Student: The target is a nuclear transport factor 2 family protein from Henriciella: MSRETLKAVGETLVAANNDGSYKKLIDTIYDADCVSVESAPPPGGSAEAHGVEAIKGKWAWWEDNHDVHDTAAAGPYLHGEDRFGVVFSIDVTNKASGERVKMQEIALYTVKNGKIVREEFFY

The starting nanobody, numbered sequentially, is: EVQLVESGGGLVQAGGSLRLSCVASGIIDGDYLMAWYRQPPGNERDWVATIFDDVTIYADSVKGRFTVSRDNAKNTLYLQMNSLEPEDTATYYCWDHKNIIWGQGTLVTVSS

A model of the two together, with the target as the first chain:
Amino acid sequence: MSRETLKAVGETLVAANNDGSYKKLIDTIYDADCVSVESAPPPGGSAEAHGVEAIKGKWAWWEDNHDVHDTAAAGPYLHGEDRFGVVFSIDVTNKASGERVKMQEIALYTVKNGKIVREEFFY
Amino acid sequence: EVQLVESGGGLVQAGGSLRLSCVASGIIDGDYLMAWYRQPPGNERDWVATIFDDVTIYADSVKGRFTVSRDNAKNTLYLQMNSLEPEDTATYYCWDHKNIIWGQGTLVTVSS
Repeated sequence: MSRETLKAVGETLVAANNDGSYKKLIDTIYDADCVSVESAPPPGGSAEAHGVEAIKGKWAWWEDNHDVHDTAAAGPYLHGEDRFGVVFSIDVTNKASGERVKMQEIALYTVKNGKIVREEFFY
Repeated sequence: EVQLVESGGGLVQAGGSLRLSCVASGIIDGDYLMAWYRQPPGNERDWVATIFDDVTIYADSVKGRFTVSRDNAKNTLYLQMNSLEPEDTATYYCWDHKNIIWGQGTLVTVSS
């Protein structure tokens, strides 16, 4: 996989996140068996979500529980031959607690054959 | 085996318009992600526009001036470029994500 191709996958992900169209992207550039790893497990669950359907379910849960005021993605920052990092900035209100949170997290993406096979979040 | 061939580049005056085409020699699904990139002389390849499903997205530098579209019956991706500026001078590449393939590029030169 060329450096240009790795960069193009990363730029596609960043652009779709900044445009707000990232949900439609998952059926395109994600491997169907992609593993998504959170920094900590949710209550009663696992830090790992296996496959794009599980990842979609995680996104739906997040949106049901938060009011999103702003998001931004910075990157891609290429790492090695097959990975790229992204910095996400998030401004949300938790619907249950009413608490407004502004935070940044780092995501590391691993690419195989032009598809994202792993995403790992650090927060 | 899919190959992508860009065409429609050339010399144009600032403020002018060009339409680029990217023709695929194999079958391309109309819902697949495709994109336009450009490489200015002496620089790295920069993202221009992406189309996937019913979504089009653009780099800030081209929003409102460039339009990406495709004709699935012709296996062709288009880039309509209006209000061209000298900084739009670059070799323009078509990218197909499904087959992980780049075209050979078409040169666009915008003169003052």

Tutor: All structures and binding changes here are computed predictions, with nothing measured in a lab.

Student: The first design is L33->W + F52->T + V55->E. The binder's L33 rests against the target's T12 and T28, F52 against its K24 and L25, and V55 against its S21 and K24. What's the likely effect?

Tutor: Likely a large loss in binding, with no reliable placement on the target. Three hydrophobic side chains change in size or polarity at once, so none can be singled out.

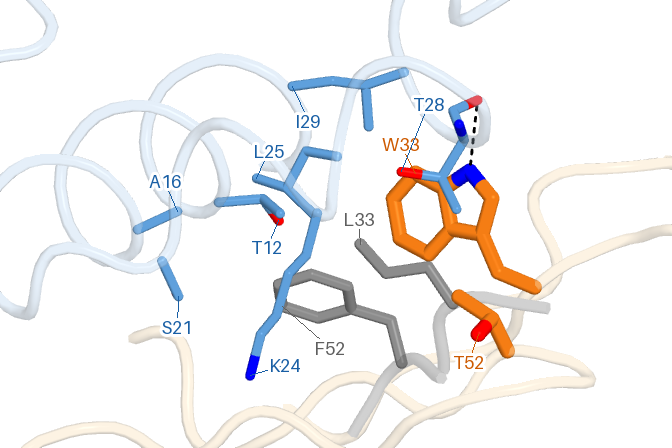
L33->W and F52->T near target T12, K24, L25 and T28, with old side chains gray, new ones orange and target residues blue. Throughout, dashed lines are the polar contacts of just the one model drawn; some don't hold up in repeat predictions, and the text doesn't count them.

Student: Back on the starting design, H97 in CDR3 touches the target's I29 and hydrogen-bonds to the backbone of its G114. Does the H97->K variant hold on as well?

Tutor: No, it is predicted to hold on far less well, and its position becomes uncertain. Lysine can donate hydrogen bonds, but a flexible, charged chain is probably a poor substitute for a compact ring.

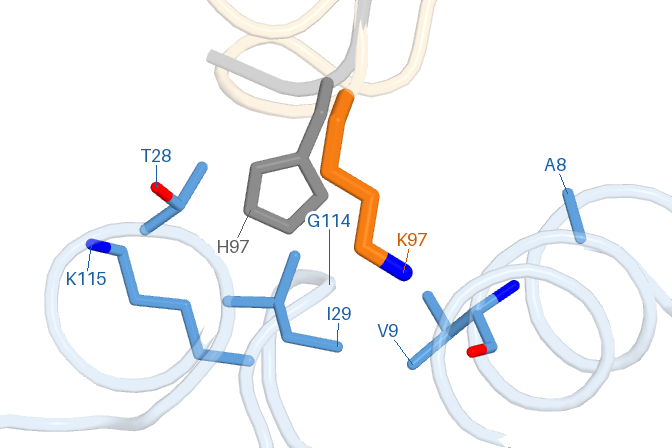
H97->K laid onto the earlier pose, near target I29 and G114.

Student: Next is I57->L + H97->V + I100->L. Besides H97, this changes I57, which lies on the target's A15, A16 and D19, and I100, which meets its T5, N113 and G114. Tighter or looser?

Tutor: Much looser in the prediction, with no trustworthy pose. The leucines are conservative, while valine cannot make histidine's hydrogen bond. That makes H97->V the suspect, though this design alone can't establish it.

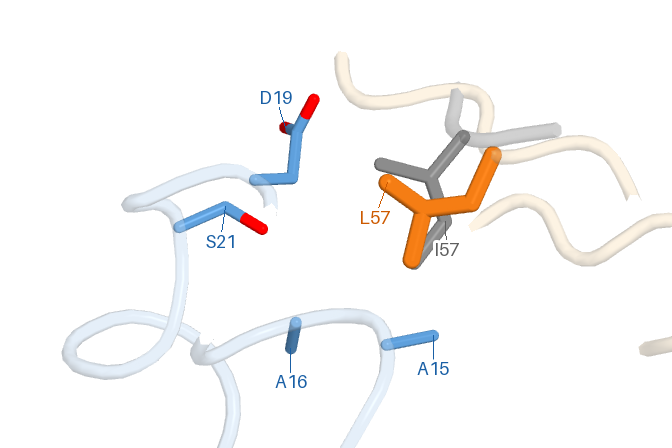
I57->L near target A15, A16 and D19.

Student: The binder's D53, in CDR2, only grazes the target's K24. What should we expect from D53->Y?

Tutor: Likely a large loss, without a dependable binding position. So faint a contact doesn't explain that. Perhaps the negative charge near K24 helps, or the loop cannot accommodate a bulky ring.

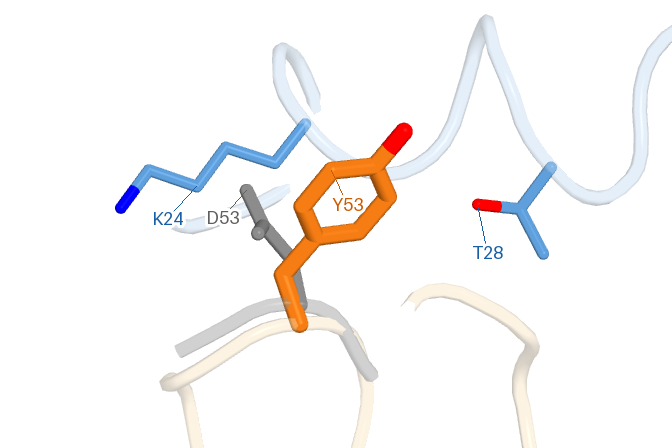
D53->Y laid onto the earlier pose, near target K24 and T28.

Student: Take D53->E + W95->R + I100->R. D53 is near the target's K24, W95 covers its A8 and V9, and I100 meets its T5, N113 and G114. Is the grip as good as before?

Tutor: No, the predicted grip is far weaker, and no convincing complex forms. Glutamate keeps the charge, but the arginines put positive charges where hydrophobic side chains sat. Burying those is plausibly costly, although the effects can't be separated.

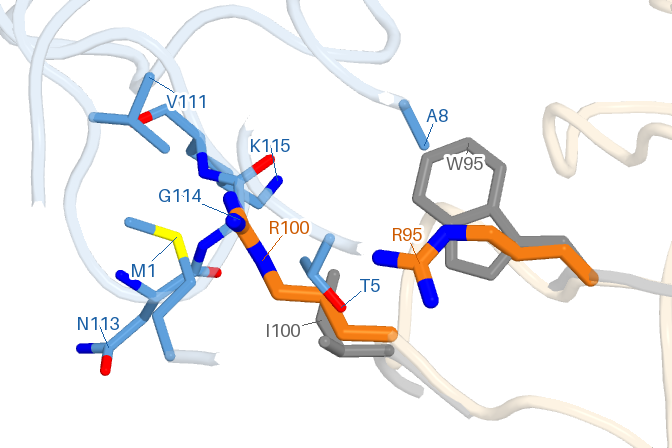
I100->R and W95->R laid onto the earlier pose, near target T5, A8, N113 and G114.

Student: H97->F swaps the ring beside the target's I29 and G114 for another ring. Tighter or looser?

Tutor: Far looser, as computed, with the placement in doubt. Phenylalanine is larger and has no nitrogen for the backbone hydrogen bond, so being aromatic seems insufficient here.

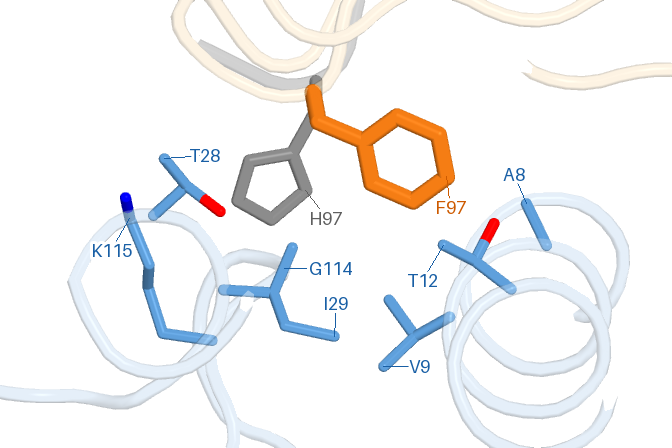
H97->F near target I29 and G114.

Student: In CDR2, I57 sits on the target's A15, A16 and D19. What's the likely effect of I57->K?

Tutor: Likely a large loss, with no well-defined pose. One might expect lysine to pair with D19, but the alanines offer a nonpolar surface that probably suits a hydrophobic partner better.

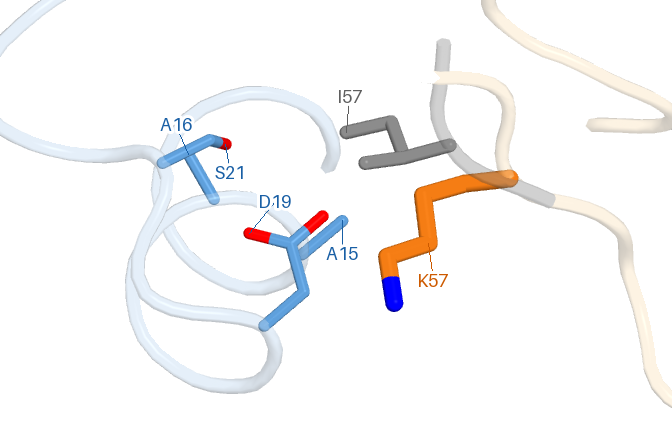
I57->K near target A15, A16 and D19.

Student: H97->A leaves just a methyl group facing the target's I29 and G114. Does it hold on as well?

Tutor: No, much less well by prediction, and it finds no clear position. Alanine is unlikely to clash, which suggests that histidine actively contributes through its packing and hydrogen bond.

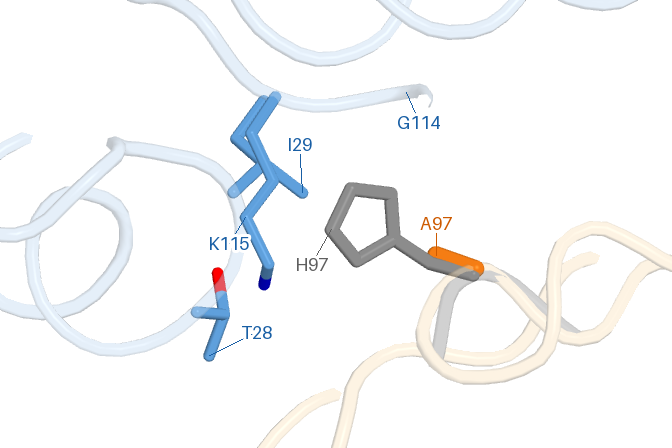
H97->A near target I29 and G114.

Student: The binder's F52, in CDR2, leans on the target's K24 and L25. Tighter or looser after F52->Y?

Tutor: Tighter, the prediction says. Y52 keeps those contacts and hydrogen-bonds to both the side chain and backbone of the target's S21. The hydroxyl apparently finds a polar partner without sacrificing the ring's packing. This design becomes the reference.

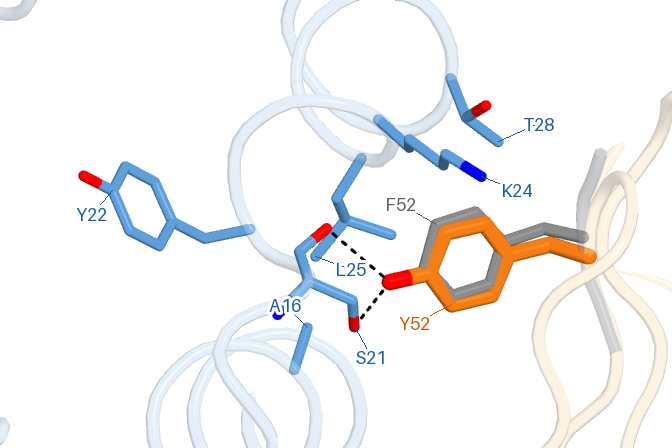
F52->Y near target S21, K24 and L25.

Student: What does Y52->L do, given that tyrosine's contacts with the target's S21, K24 and L25?

Tutor: It likely causes a large loss. L52 still touches K24 and L25, but the hydrogen bonds go, and the binder's V55 loses contact with S21. Phenylalanine lacked those bonds too, so the missing ring may also matter.

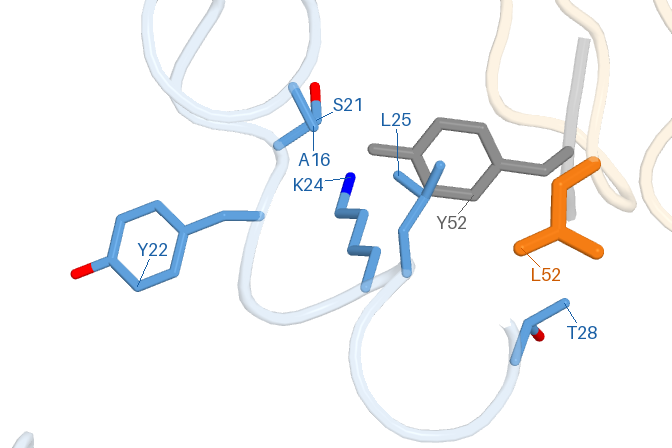
Y52->L near target S21, K24 and L25.

Student: Now Y52->V + I57->K + W95->S. In the reference, Y52 meets the target's S21, K24 and L25, I57 its A15, A16 and D19, and W95 its A8 and V9. Does this variant hold on as well?

Tutor: No, its modelled hold is far weaker, and it sits elsewhere. V52 touches the target's Y77, V87 and I106. K57 lies against the target's I106, F122 and Y123 and hydrogen-bonds to the backbone of Q104, while S95 has no consistent contact. Losing so much hydrophobic surface probably undoes the original fit, and the new contacts don't compensate.

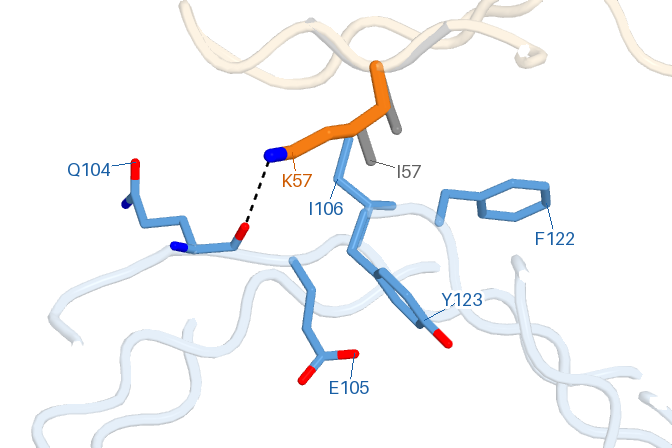
I57->K near target Q104, I106, F122 and Y123, with the old binder laid onto the new pose.

Student: Then comes Y52->F + I57->L + I100->L. Y52 bonds to the target's S21 and rests on K24 and L25, I57 covers its A15, A16 and D19, and I100 its T5, N113 and G114. Tighter or looser?

Tutor: Predicted to be tighter, so this is the new reference. F52 keeps K24 and L25 but gives up the hydrogen bonds. L57 covers the same residues as before, and L100 keeps N113 and G114 but leaves T5. The contacts don't explain the gain, though leucine's different branching may fit better.

Since F52 is the starting residue, the advance over the start belongs to the leucines, in unknown shares. The earlier design with both leucines differs from this one only by H97->V, which ties its predicted loss to that replacement.

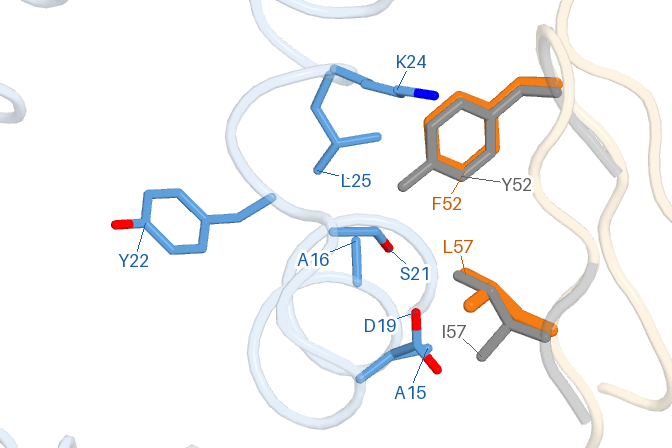
Y52->F and I57->L near target A15, A16, D19, S21, K24 and L25.

Student: In this reference, H97 still touches the target's I29 and bonds to its G114. What's the likely effect of H97->G?

Tutor: Likely a large loss, with no credible pose. Glycine removes the side chain and may loosen the loop. The leucines apparently don't make histidine dispensable.

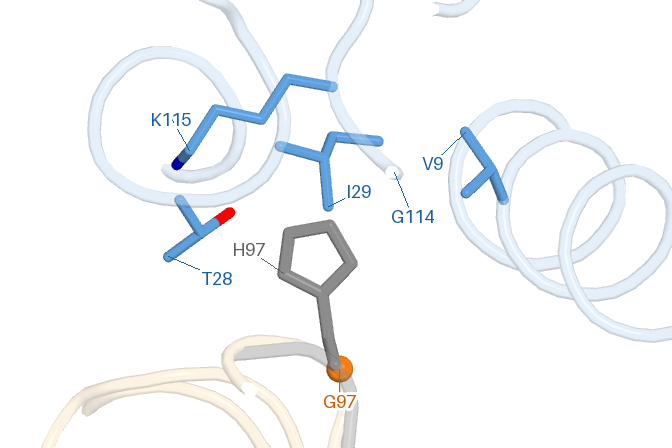
H97->G near target I29 and G114.

Student: Consider L33->I + F52->W + H97->Y. L33 now touches the target's T12, F52 its K24 and L25, and H97 its I29 and G114. Does the variant keep its hold?

Tutor: No, the computed hold is much poorer and the placement unreliable. Both rings grow, and isoleucine branches closer to the backbone, so crowding is possible. Given the other replacements at 97, losing histidine could be enough, leaving I33 and W52 unjudged.

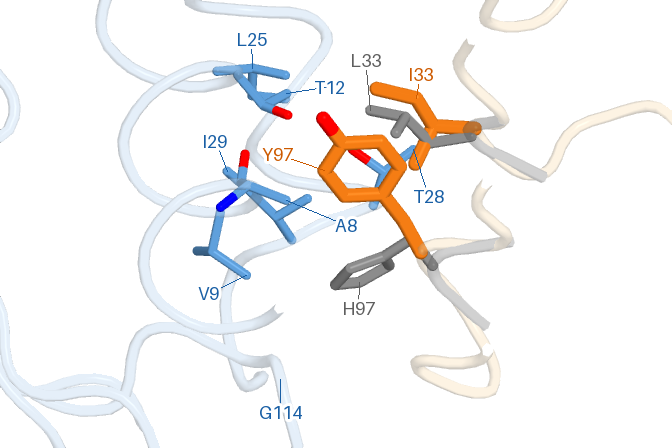
H97->Y and L33->I laid onto the earlier pose, near target T12, I29 and G114.

Student: L100, in CDR3, lies against the target's loop at N113 and G114. Tighter or looser after L100->P?

Tutor: Much looser, by prediction, with no settled pose. Proline has less reach and constrains the backbone, which might also disturb the nearby H97.

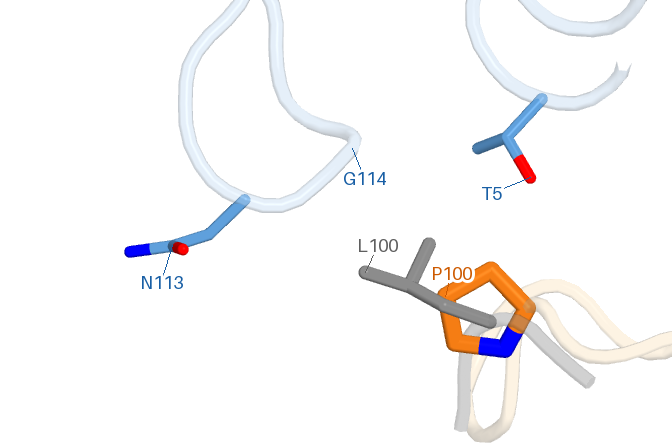
L100->P laid onto the earlier pose, near target T5, N113 and G114.

Student: What's the likely result of L33->M + L57->W + L100->T? Those leucines touch, respectively, the target's T12, its patch of A15, A16 and D19, and its N113 and G114.

Tutor: Likely a large loss, and the complex is uncertain. Tryptophan may be too bulky against the helix, and threonine too short and polar for the loop, but any of the three could contribute.

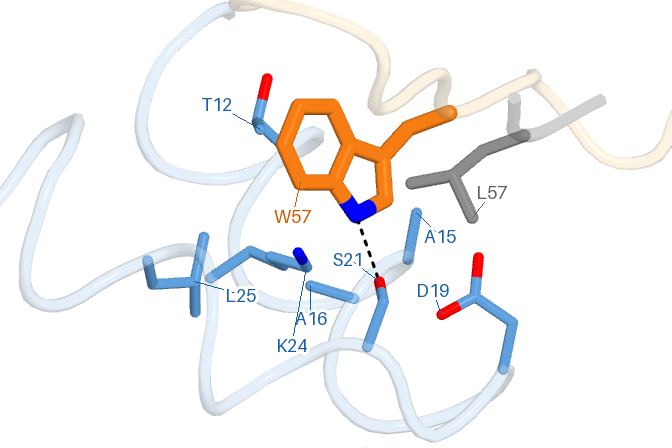
L57->W near target A15, A16 and D19.

Student: In the reference, D53 and D54 both form salt bridges with the target's K24, and L100 meets its N113 and G114. Does D53->I + D54->R + L100->Y hold on as well?

Tutor: No, it is expected to hold far less well and has no convincing position. Both acidic partners of K24 disappear, and arginine may repel it. That is a plausible cause, though the tyrosine's effect is mixed in.

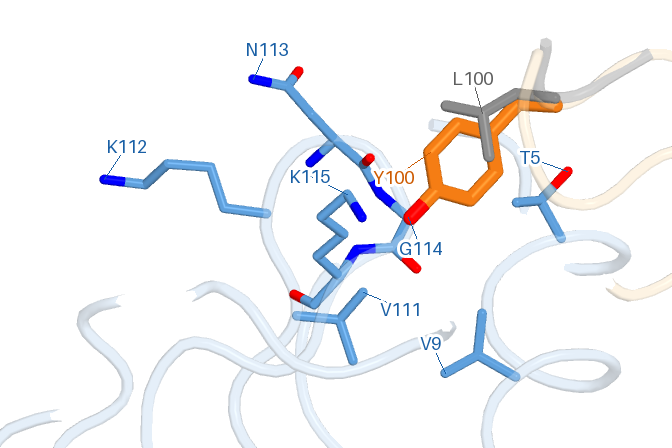
L100->Y laid onto the earlier pose, near target T5, N113 and G114.

Student: In CDR1, D31 just brushes the target's T28 and L33 touches its T12, while L100 in CDR3 meets its N113 and G114. Tighter or looser after D31->Y + L33->Q + L100->G?

Tutor: Far looser in the model, with no reliable pose. One leucine turns polar and another loses its side chain, probably costing hydrophobic packing. The part played by Y31 is unknown.

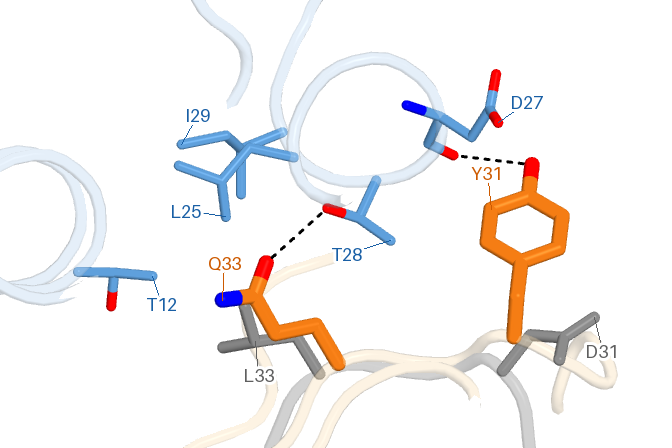
L33->Q and D31->Y near target T12 and T28.

Student: V55, in CDR2, rests against the target's S21 and K24. What's the likely effect of V55->I?

Tutor: Likely no real change. I55 touches the same residues, so its extra carbon seems tolerated without adding anything useful. The reference keeps valine.

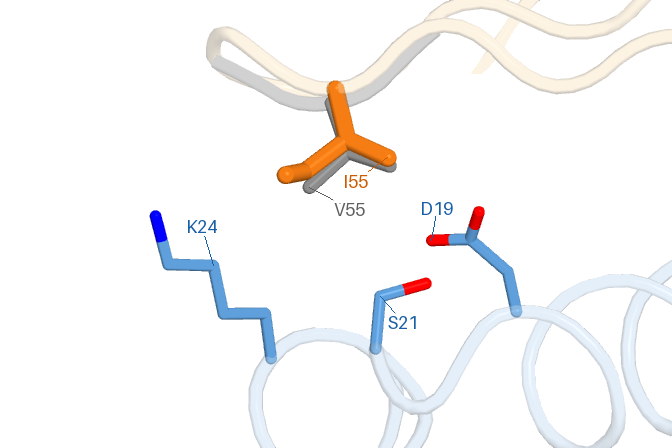
V55->I near target S21 and K24.

Student: Which design is best overall?

Tutor: The one carrying I57->L + I100->L, with F52 as it began. It has a confidently modelled interface and is predicted to bind far better than the start: EVQLVESGGGLVQAGGSLRLSCVASGIIDGDYLMAWYRQPPGNERDWVATIFDDVTLYADSVKGRFTVSRDNAKNTLYLQMNSLEPEDTATYYCWDHKNLIWGQGTLVTVSS

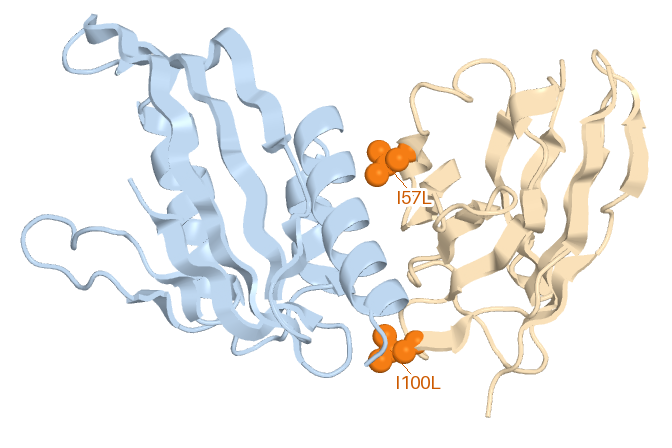
The whole final complex, with the target pale blue, the binder pale orange and the side chains that differ from the start as orange spheres.

Student: So what does this target want from a binder?

Tutor: The predictions favor hydrophobic cover over its helices, with well-placed polar contacts. The clearest preference is for binder H97, against the target's I29 and the backbone of G114. They also favor leucines together at binder 57, over target A15, A16 and D19, and at 100, against target N113 and G114. Binder 52 suits phenylalanine or tyrosine against target K24 and L25, and 55 takes valine or isoleucine. The binder's D53 and D54 supply negative charge to K24.

Binder L33 on target T12 and W95 on target A8 and V9 look worth keeping, though neither is changed alone. The framework contributes untested contacts too: Y37, W47 and W102 lie along the target's first helix, and E44 and R45 engage its K7.

The predictions argue against replacing H97, and against leucine at 52, tyrosine at 53, lysine at 57 or proline at 100. More tentatively, they favor keeping new charges off the hydrophobic patches and positive charge away from the target's K24.